Substitutions in a nanobody against LicT

The target is the transcription antiterminator LicT from Dorea, possibly a single domain of it: MHIVSAELGNGSNVDVNKITKLINAVLQIVRIHFKIEFNEKSISYERFLTHLKFFATRVFDNTIYQDSMQEIYKVLIEENEYAYSGVRKIVEYIEKQYSYKLTIDERLYLLIHIKRILDEQSE

The starting nanobody, numbered sequentially like the target, is: EVQLVESGGGLVQPGGSLRLSCAASGGDSDMDNVGWFRQAPGKEREFVAAIFLTLGSTAYADSVKGRFTISADNSKNTAYLQMNSLKPEDTAVYYCAKLREDGRYDWGQGTLVTVSS

Computed backbone of the complex, before any changes:
């Protein structure tokens, strides 16, 4: 992740290093928990990385988004428990490591991305 | 940035039906994760229905279950809300919304549904 530092100066180098560390930790959690290897050329992996960059930024800026999907969250978890087990590992890690409480929408987005990646593994 | 345009609103009698459309264009315009929300005058916006194609799931607010059906057609980048057995309390501006990768929502401008009593 070399490109971003050239645009933002010294502050961006520190932010990029923290963002990269968080992203790599989340990717490792997914790899180990589901016993998979990412296809780093896939569109699903690129979309997951893009989401993780925005997610990491929110963790370090403590930005709070409005939750819009609260009514449906329980149903989506029940229908996707295997993928959500990975989301739980990520939630536990982020809350412990960064004292950041994920919103319901943030958990849903992780579920969507993980489900997409897991579906590609059975192809 | 994606643009969302709702259509299909109008005036309808109680018991009638309407089909709303939400067309996406620009940026990331797929309809994998789309919701419908509504706001009546003087009230807070409330959730109506959502479709999550990746999860294979749909969900509905209790007030519309059995009457409303959400669907999406990715070949047209369009989501639909079929509204049947309409009641006066369904009167609202209906908005579609799409989840962005940055965790925010893209919102349409809304389409008015009026159920006369």

Every structure and outcome here comes from computation, and none from a laboratory measurement.

Would you expect G to L at position 103, a CDR3 glycine that only grazes the target's R58 and Y65, to loosen the hold? No, the predicted hold is about the same, and the starting design remains the parent. Leucine packs against the target's H51, R58, D105, E106 and Y109, but the nanobody loses a backbone hydrogen bond to R58 and its packing on S68. Gains and losses may cancel.

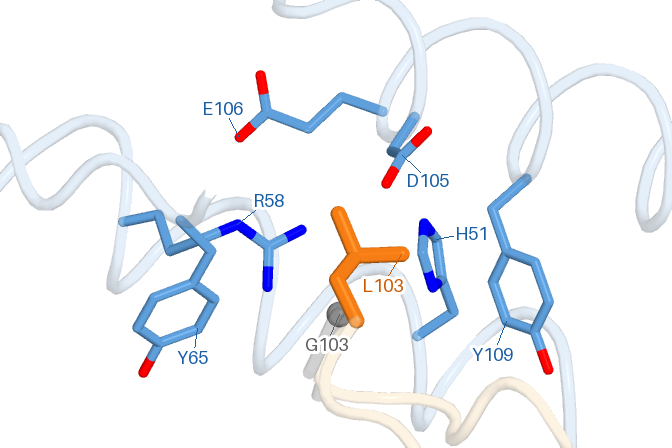
G to L at position 103 near the target's R58, Y65 and Y109, with the old side chain gray, the new one orange and target residues blue. The close-ups each come from a single predicted structure, whose polar contacts are dashed; only those that persist from model to model count as bonds in the text.

Next door, R104 lies against the target's Y65. Does R to Y at position 104 compromise binding? No, predicted binding is essentially intact, and the parent stays. Tyrosine also packs on Y65, which suggests that this contact does not need a positive charge.

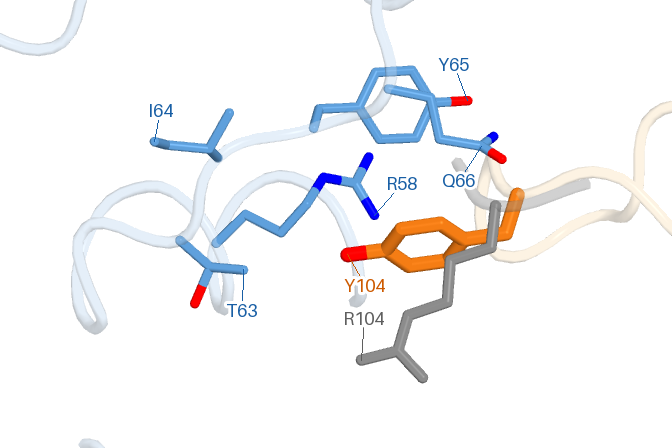
R to Y at position 104, with the target's I64, Y65 and Q66.

In CDR2, S57 hydrogen bonds to the target's E79. So if I introduce S to Y at position 57, does binding go down? Yes, it is predicted to drop. The model cannot place this mutant reliably, so we can only guess that the ring is too bulky beside the target's helix.

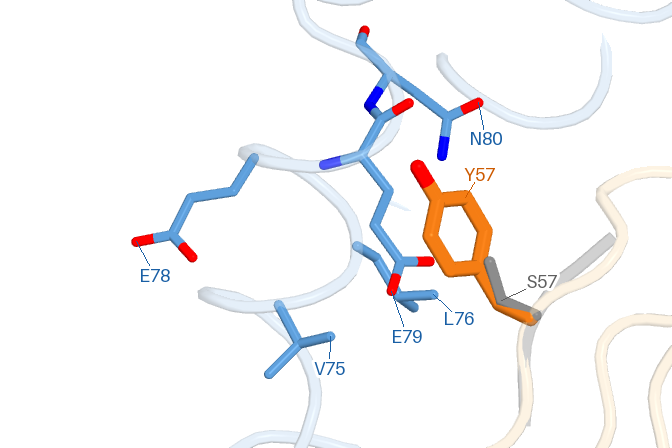
S to Y at position 57, overlaid on the parent's pose, near the target's V75, L76 and E79.

D30 in CDR1 forms a salt bridge with the target's R47, and A59 in CDR2 touches its I72. Would you expect D to Q at position 30 with A to D at position 59 to loosen the hold? Yes, the predicted hold loosens greatly, with no trustworthy pose. Removing an ion pair or pushing a charge against isoleucine could each be costly, and this mutant cannot separate them.

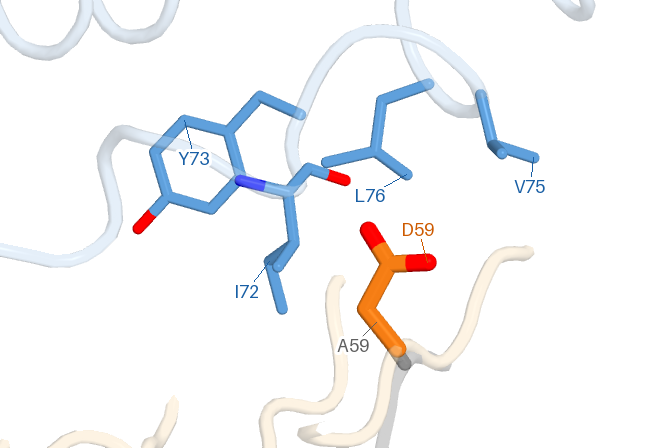
A to D at position 59, near the target's I72, V75 and L76.

F52 in CDR2 covers a hydrophobic patch of the target formed by M69, I72, L76, L108 and I112. Tell me if F to L at position 52, together with R to A at position 104, the neighbor of the target's Y65, compromises binding. Yes, predicted binding is compromised. No reliable pose emerges, and we cannot assign the loss to either substitution.

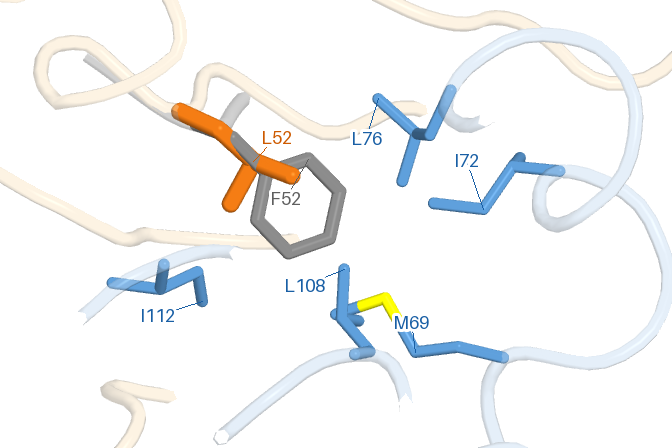
F to L at position 52, among the target's M69, I72, L76, L108 and I112.

So if I introduce only F to V at position 52, on that same patch, does binding go down? No, predicted binding goes up sharply, and this mutant becomes the parent. Valine keeps only I112 of those partners, yet the nanobody's A50, S57 and A59 now pack on the target's I72, L76 and E71, respectively. Perhaps the ring was propping the surfaces apart, and a short, branched side chain lets its neighbors settle.

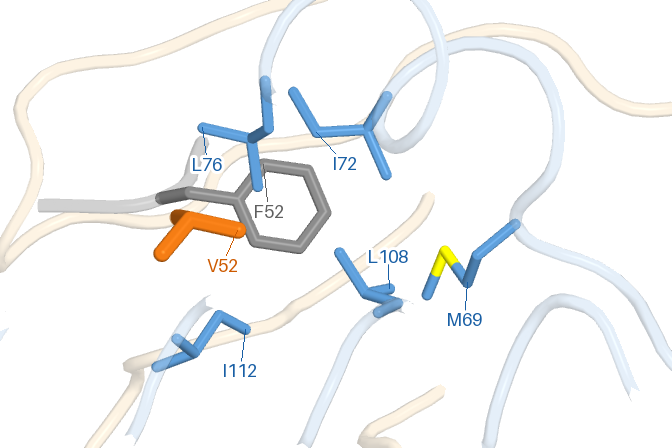
F to V at position 52, with the target's I72, L76 and I112.

Y105 in CDR3 packs on the target's S68 and M69 and hydrogen bonds to the target's D105. Would you expect Y to F at position 105 to loosen the hold? Yes, it loosens in the prediction. Phenylalanine finds no lasting contact, and the pose shifts. Since only a hydroxyl is removed, its hydrogen bond probably anchors the ring.

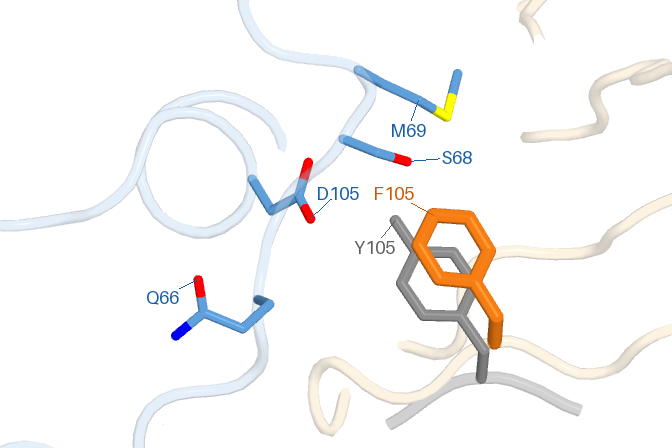
Y to F at position 105, beside the target's S68, M69 and D105.

N33 in CDR1 only brushes the target's M69, L108, Y109 and I112. Does N to A at position 33 compromise binding? Yes, the model expects weaker binding. Alanine no longer reaches Y109, and although CDR2 gains some packing, so small a side chain may leave this spot underfilled.

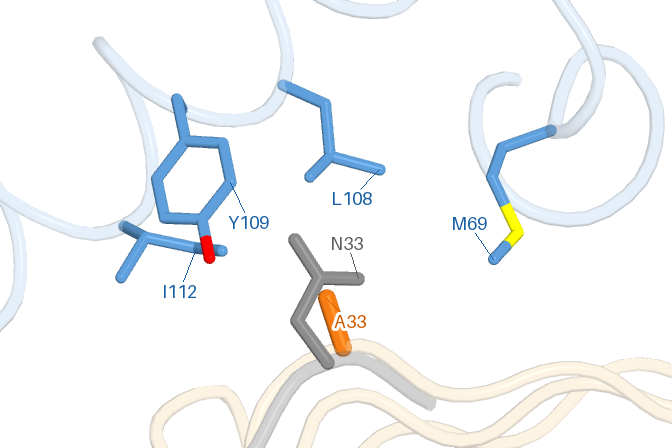
N to A at position 33, facing the target's M69, L108, Y109 and I112.

In this parent, R104 both packs on and hydrogen bonds to the target's Y65. If I introduce R to S at position 104, does binding go down? Yes, the computed binding drops. Serine loses steady contact with the target. As tyrosine was tolerated earlier, reach seems to matter more than charge.

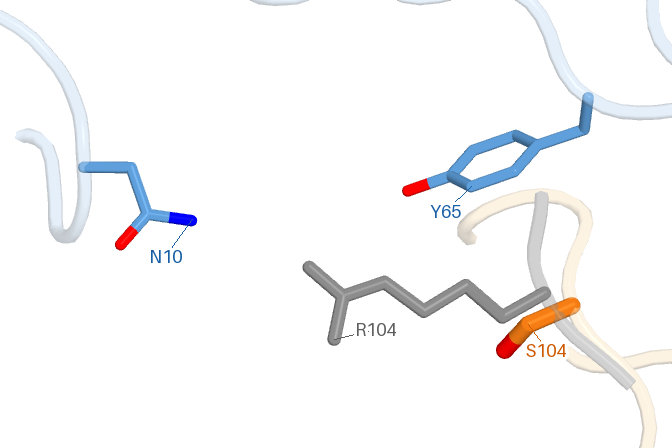
R to S at position 104, with the target's N10 and Y65.

E101 in CDR3 hydrogen bonds to the target's H51 and H113 and packs on its F54 and Y109. Would you expect E to W at position 101 to loosen the hold? Yes, the predicted hold is far looser, and the model finds no dependable pose. A bulky indole presumably cannot replace a carboxylate that accepts hydrogen bonds from the histidines.

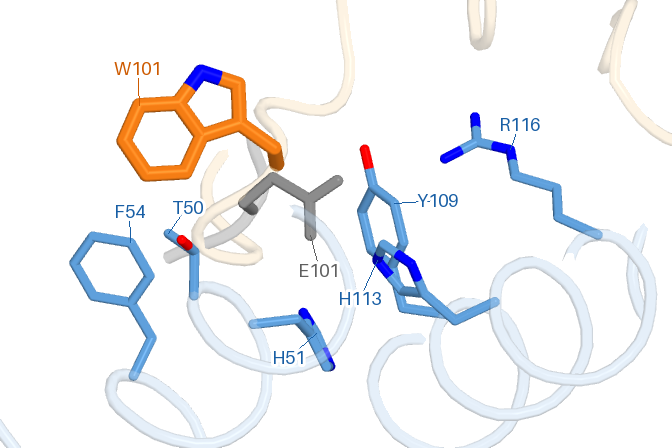
E to W at position 101, overlaid on the parent's pose, near the target's H51, F54 and H113.

D30 now only skims the target's R47, while D102 in CDR3 packs on the target's F54 and bonds through its backbone to R58. Tell me if D to F at position 30 with D to N at position 102 compromises binding. Yes, it does in the model. Asparagine keeps the old contacts, phenylalanine makes no stable ones, and the nanobody's E101 loses a hydrogen bond to H51. Shedding negative charge near the target's arginines may contribute, but neither substitution is tested alone.

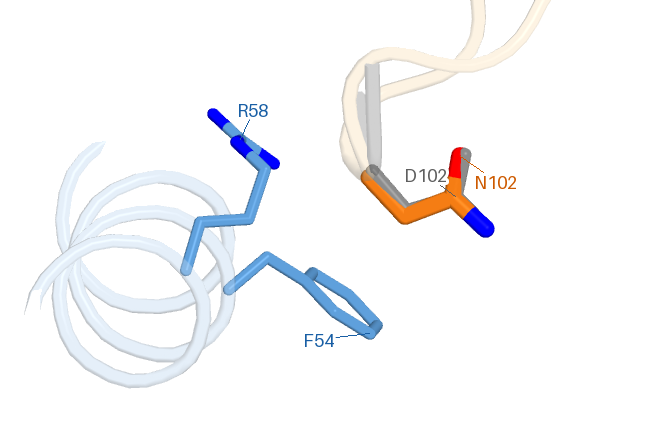
D to N at position 102, beside the target's F54 and R58.

S57 now touches the target's L76 as well as bonding to E79. So if I introduce S to R at position 57, does binding go down? Yes, predicted binding falls. Arginine forms a salt bridge with E79 and still packs on L76, but the nanobody's A59 loses the target's E71. As with tyrosine, bulk may be the problem, outweighing the matched charge.

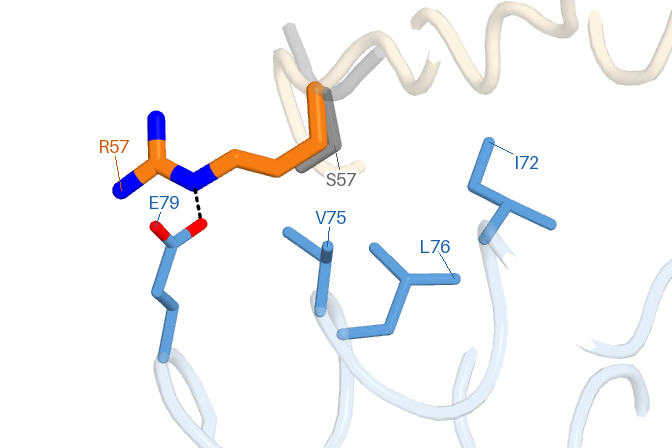
S to R at position 57, near the target's L76 and E79.

Would you expect S to A at position 57 with E to T at position 101, changing the partners of the target's E79 and of its H51 and H113, to loosen the hold? Yes, it is predicted to loosen severely, and no credible pose remains. Alanine has no hydroxyl and threonine is probably too short to span the histidines, though their separate costs are unknown.

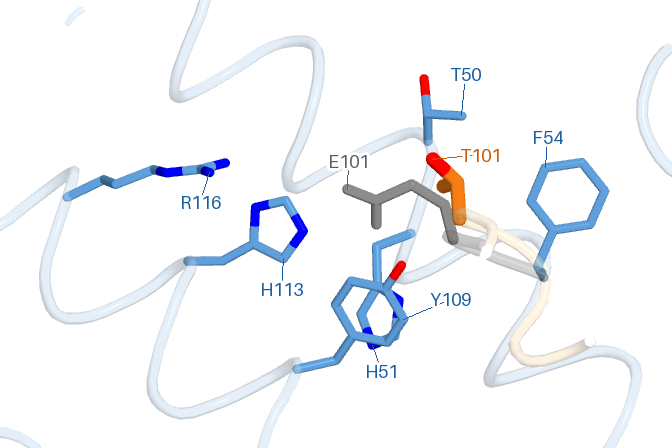
E to T at position 101, overlaid on the parent's pose, near the target's H51, Y109 and H113.

S29 in CDR1 has no steady contact, and G103 still just grazes the target's R58 and Y65. Does S to T at position 29 with G to L at position 103 compromise binding? It doesn't; it strengthens predicted binding, and this is the new parent. Threonine stays clear of the target, while leucine packs on its R58, Y65, D105 and E106. That packing is a tempting explanation, but leucine alone made little difference to the starting design, so the gain may depend on T29 or V52.

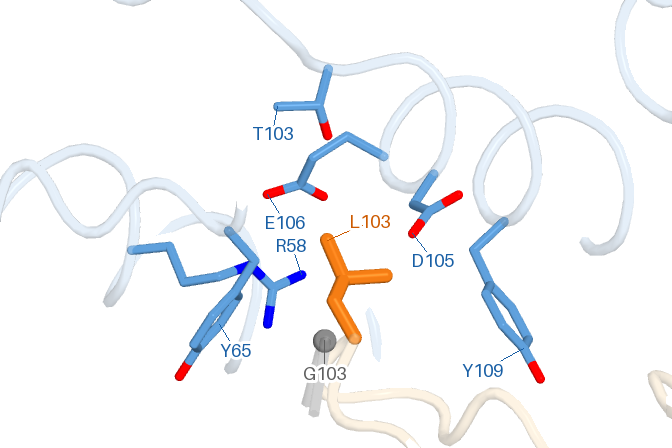
G to L at position 103, among the target's R58, Y65, D105 and E106.

T54 in CDR2 packs on the target's I112 and R116 and hydrogen bonds to R116, while E101 still bonds to the target's H51 and H113. If I introduce T to P at position 54 and E to I at position 101, does binding go down? Yes, the computed binding drops steeply. Proline keeps the packing, and isoleucine touches the target's R47, T50, H51, F54 and Y109, but neither side chain can hydrogen bond. Packing apparently cannot repay those lost bonds, though we cannot divide the cost between the two.

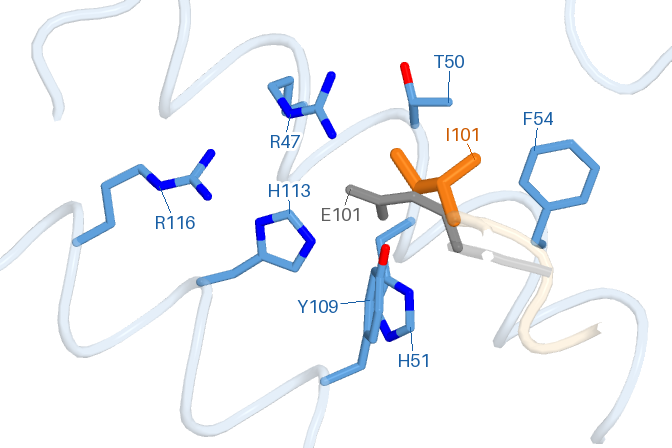
E to I at position 101, near the target's H51, F54, Y109 and H113.

Return to N33, still in faint contact with the target's M69, L108, Y109 and I112. Would you expect N to V at position 33 to loosen the hold? No, it tightens the predicted hold, and the mutant becomes the parent. Valine packs on Y109, and the nanobody's V52 and S57 pick up the target's L76, although a salt bridge and a hydrogen bond to R116 go. This hydrophobic spot seems to suit a nonpolar side chain larger than alanine.

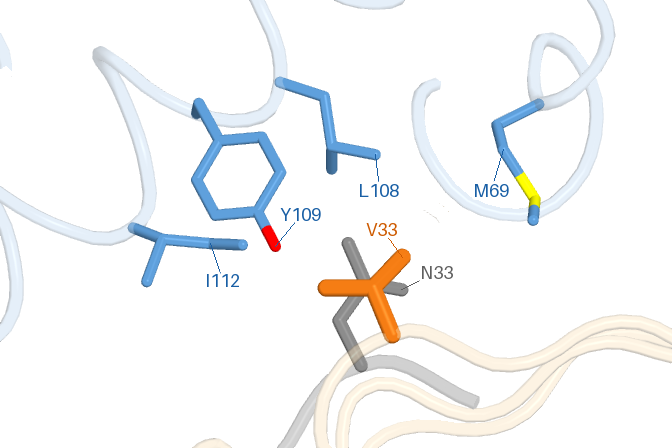
N to V at position 33, with the target's L108, Y109 and I112.

T54 now merely brushes the target's I112, and L103 packs on its R58, Y65, D105 and E106. Tell me if T to N at position 54 with L to F at position 103 compromises binding. No, predicted binding is about the same, so the parent stays. Asparagine grazes the target's R116, while phenylalanine trades Y65 for H51, F54, F55 and Y109. The contacts do not explain why this wider packing brings no gain.

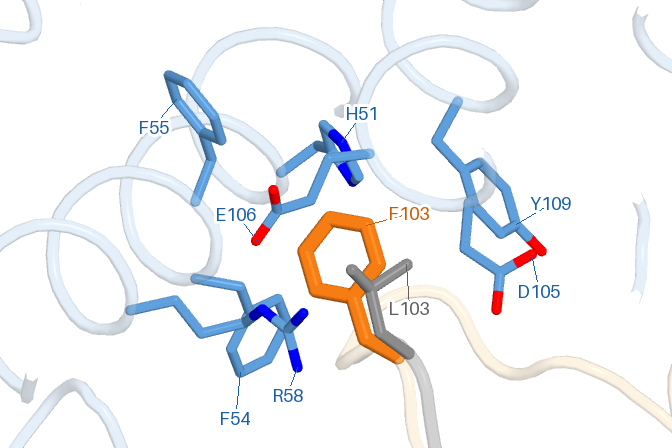
L to F at position 103, near the target's H51, F54, R58 and Y109.

The best design overall carries T29, V33, V52 and L103, and is predicted to bind far better than the start, with a confidently modelled interface: EVQLVESGGGLVQPGGSLRLSCAASGGDTDMDVVGWFRQAPGKEREFVAAIVLTLGSTAYADSVKGRFTISADNSKNTAYLQMNSLKPEDTAVYYCAKLREDLRYDWGQGTLVTVSS

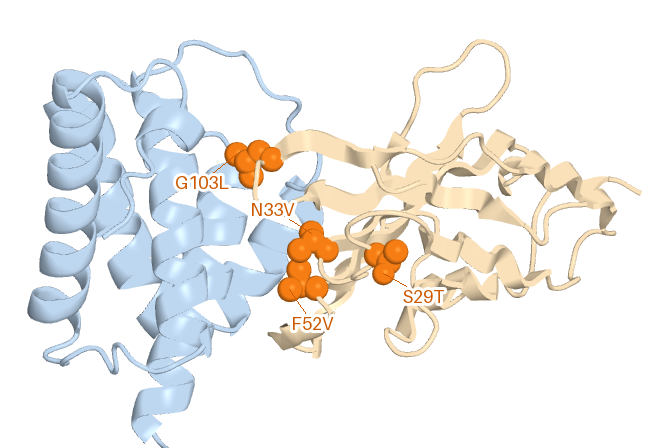
The final complex, with the target pale blue, the nanobody pale orange and the substituted side chains as orange spheres.

What, then, does this target want from a binder? The predictions favor compact hydrophobic side chains against its helices: valine at nanobody position 52 on L76 and I112, and valine at 33 on Y109. Around them, the nanobody's A50, L55 and A59 cover the target's I72, L76 and I112, and serine at 57 bonds to E79. In CDR3, they favor glutamate at 101 for the target's H51 and H113, tyrosine at 105 for the target's D105, and a long side chain at 104 near Y65. Leucine at 103 fits beside the target's R58, though its own benefit is unproven.

The predictions argue against phenylalanine at 52, large residues at 57, shrinking 33 or 104, and giving up the hydrogen-bonding groups at 101 and 105. Extra contacts alone are a poor guide to predicted binding here.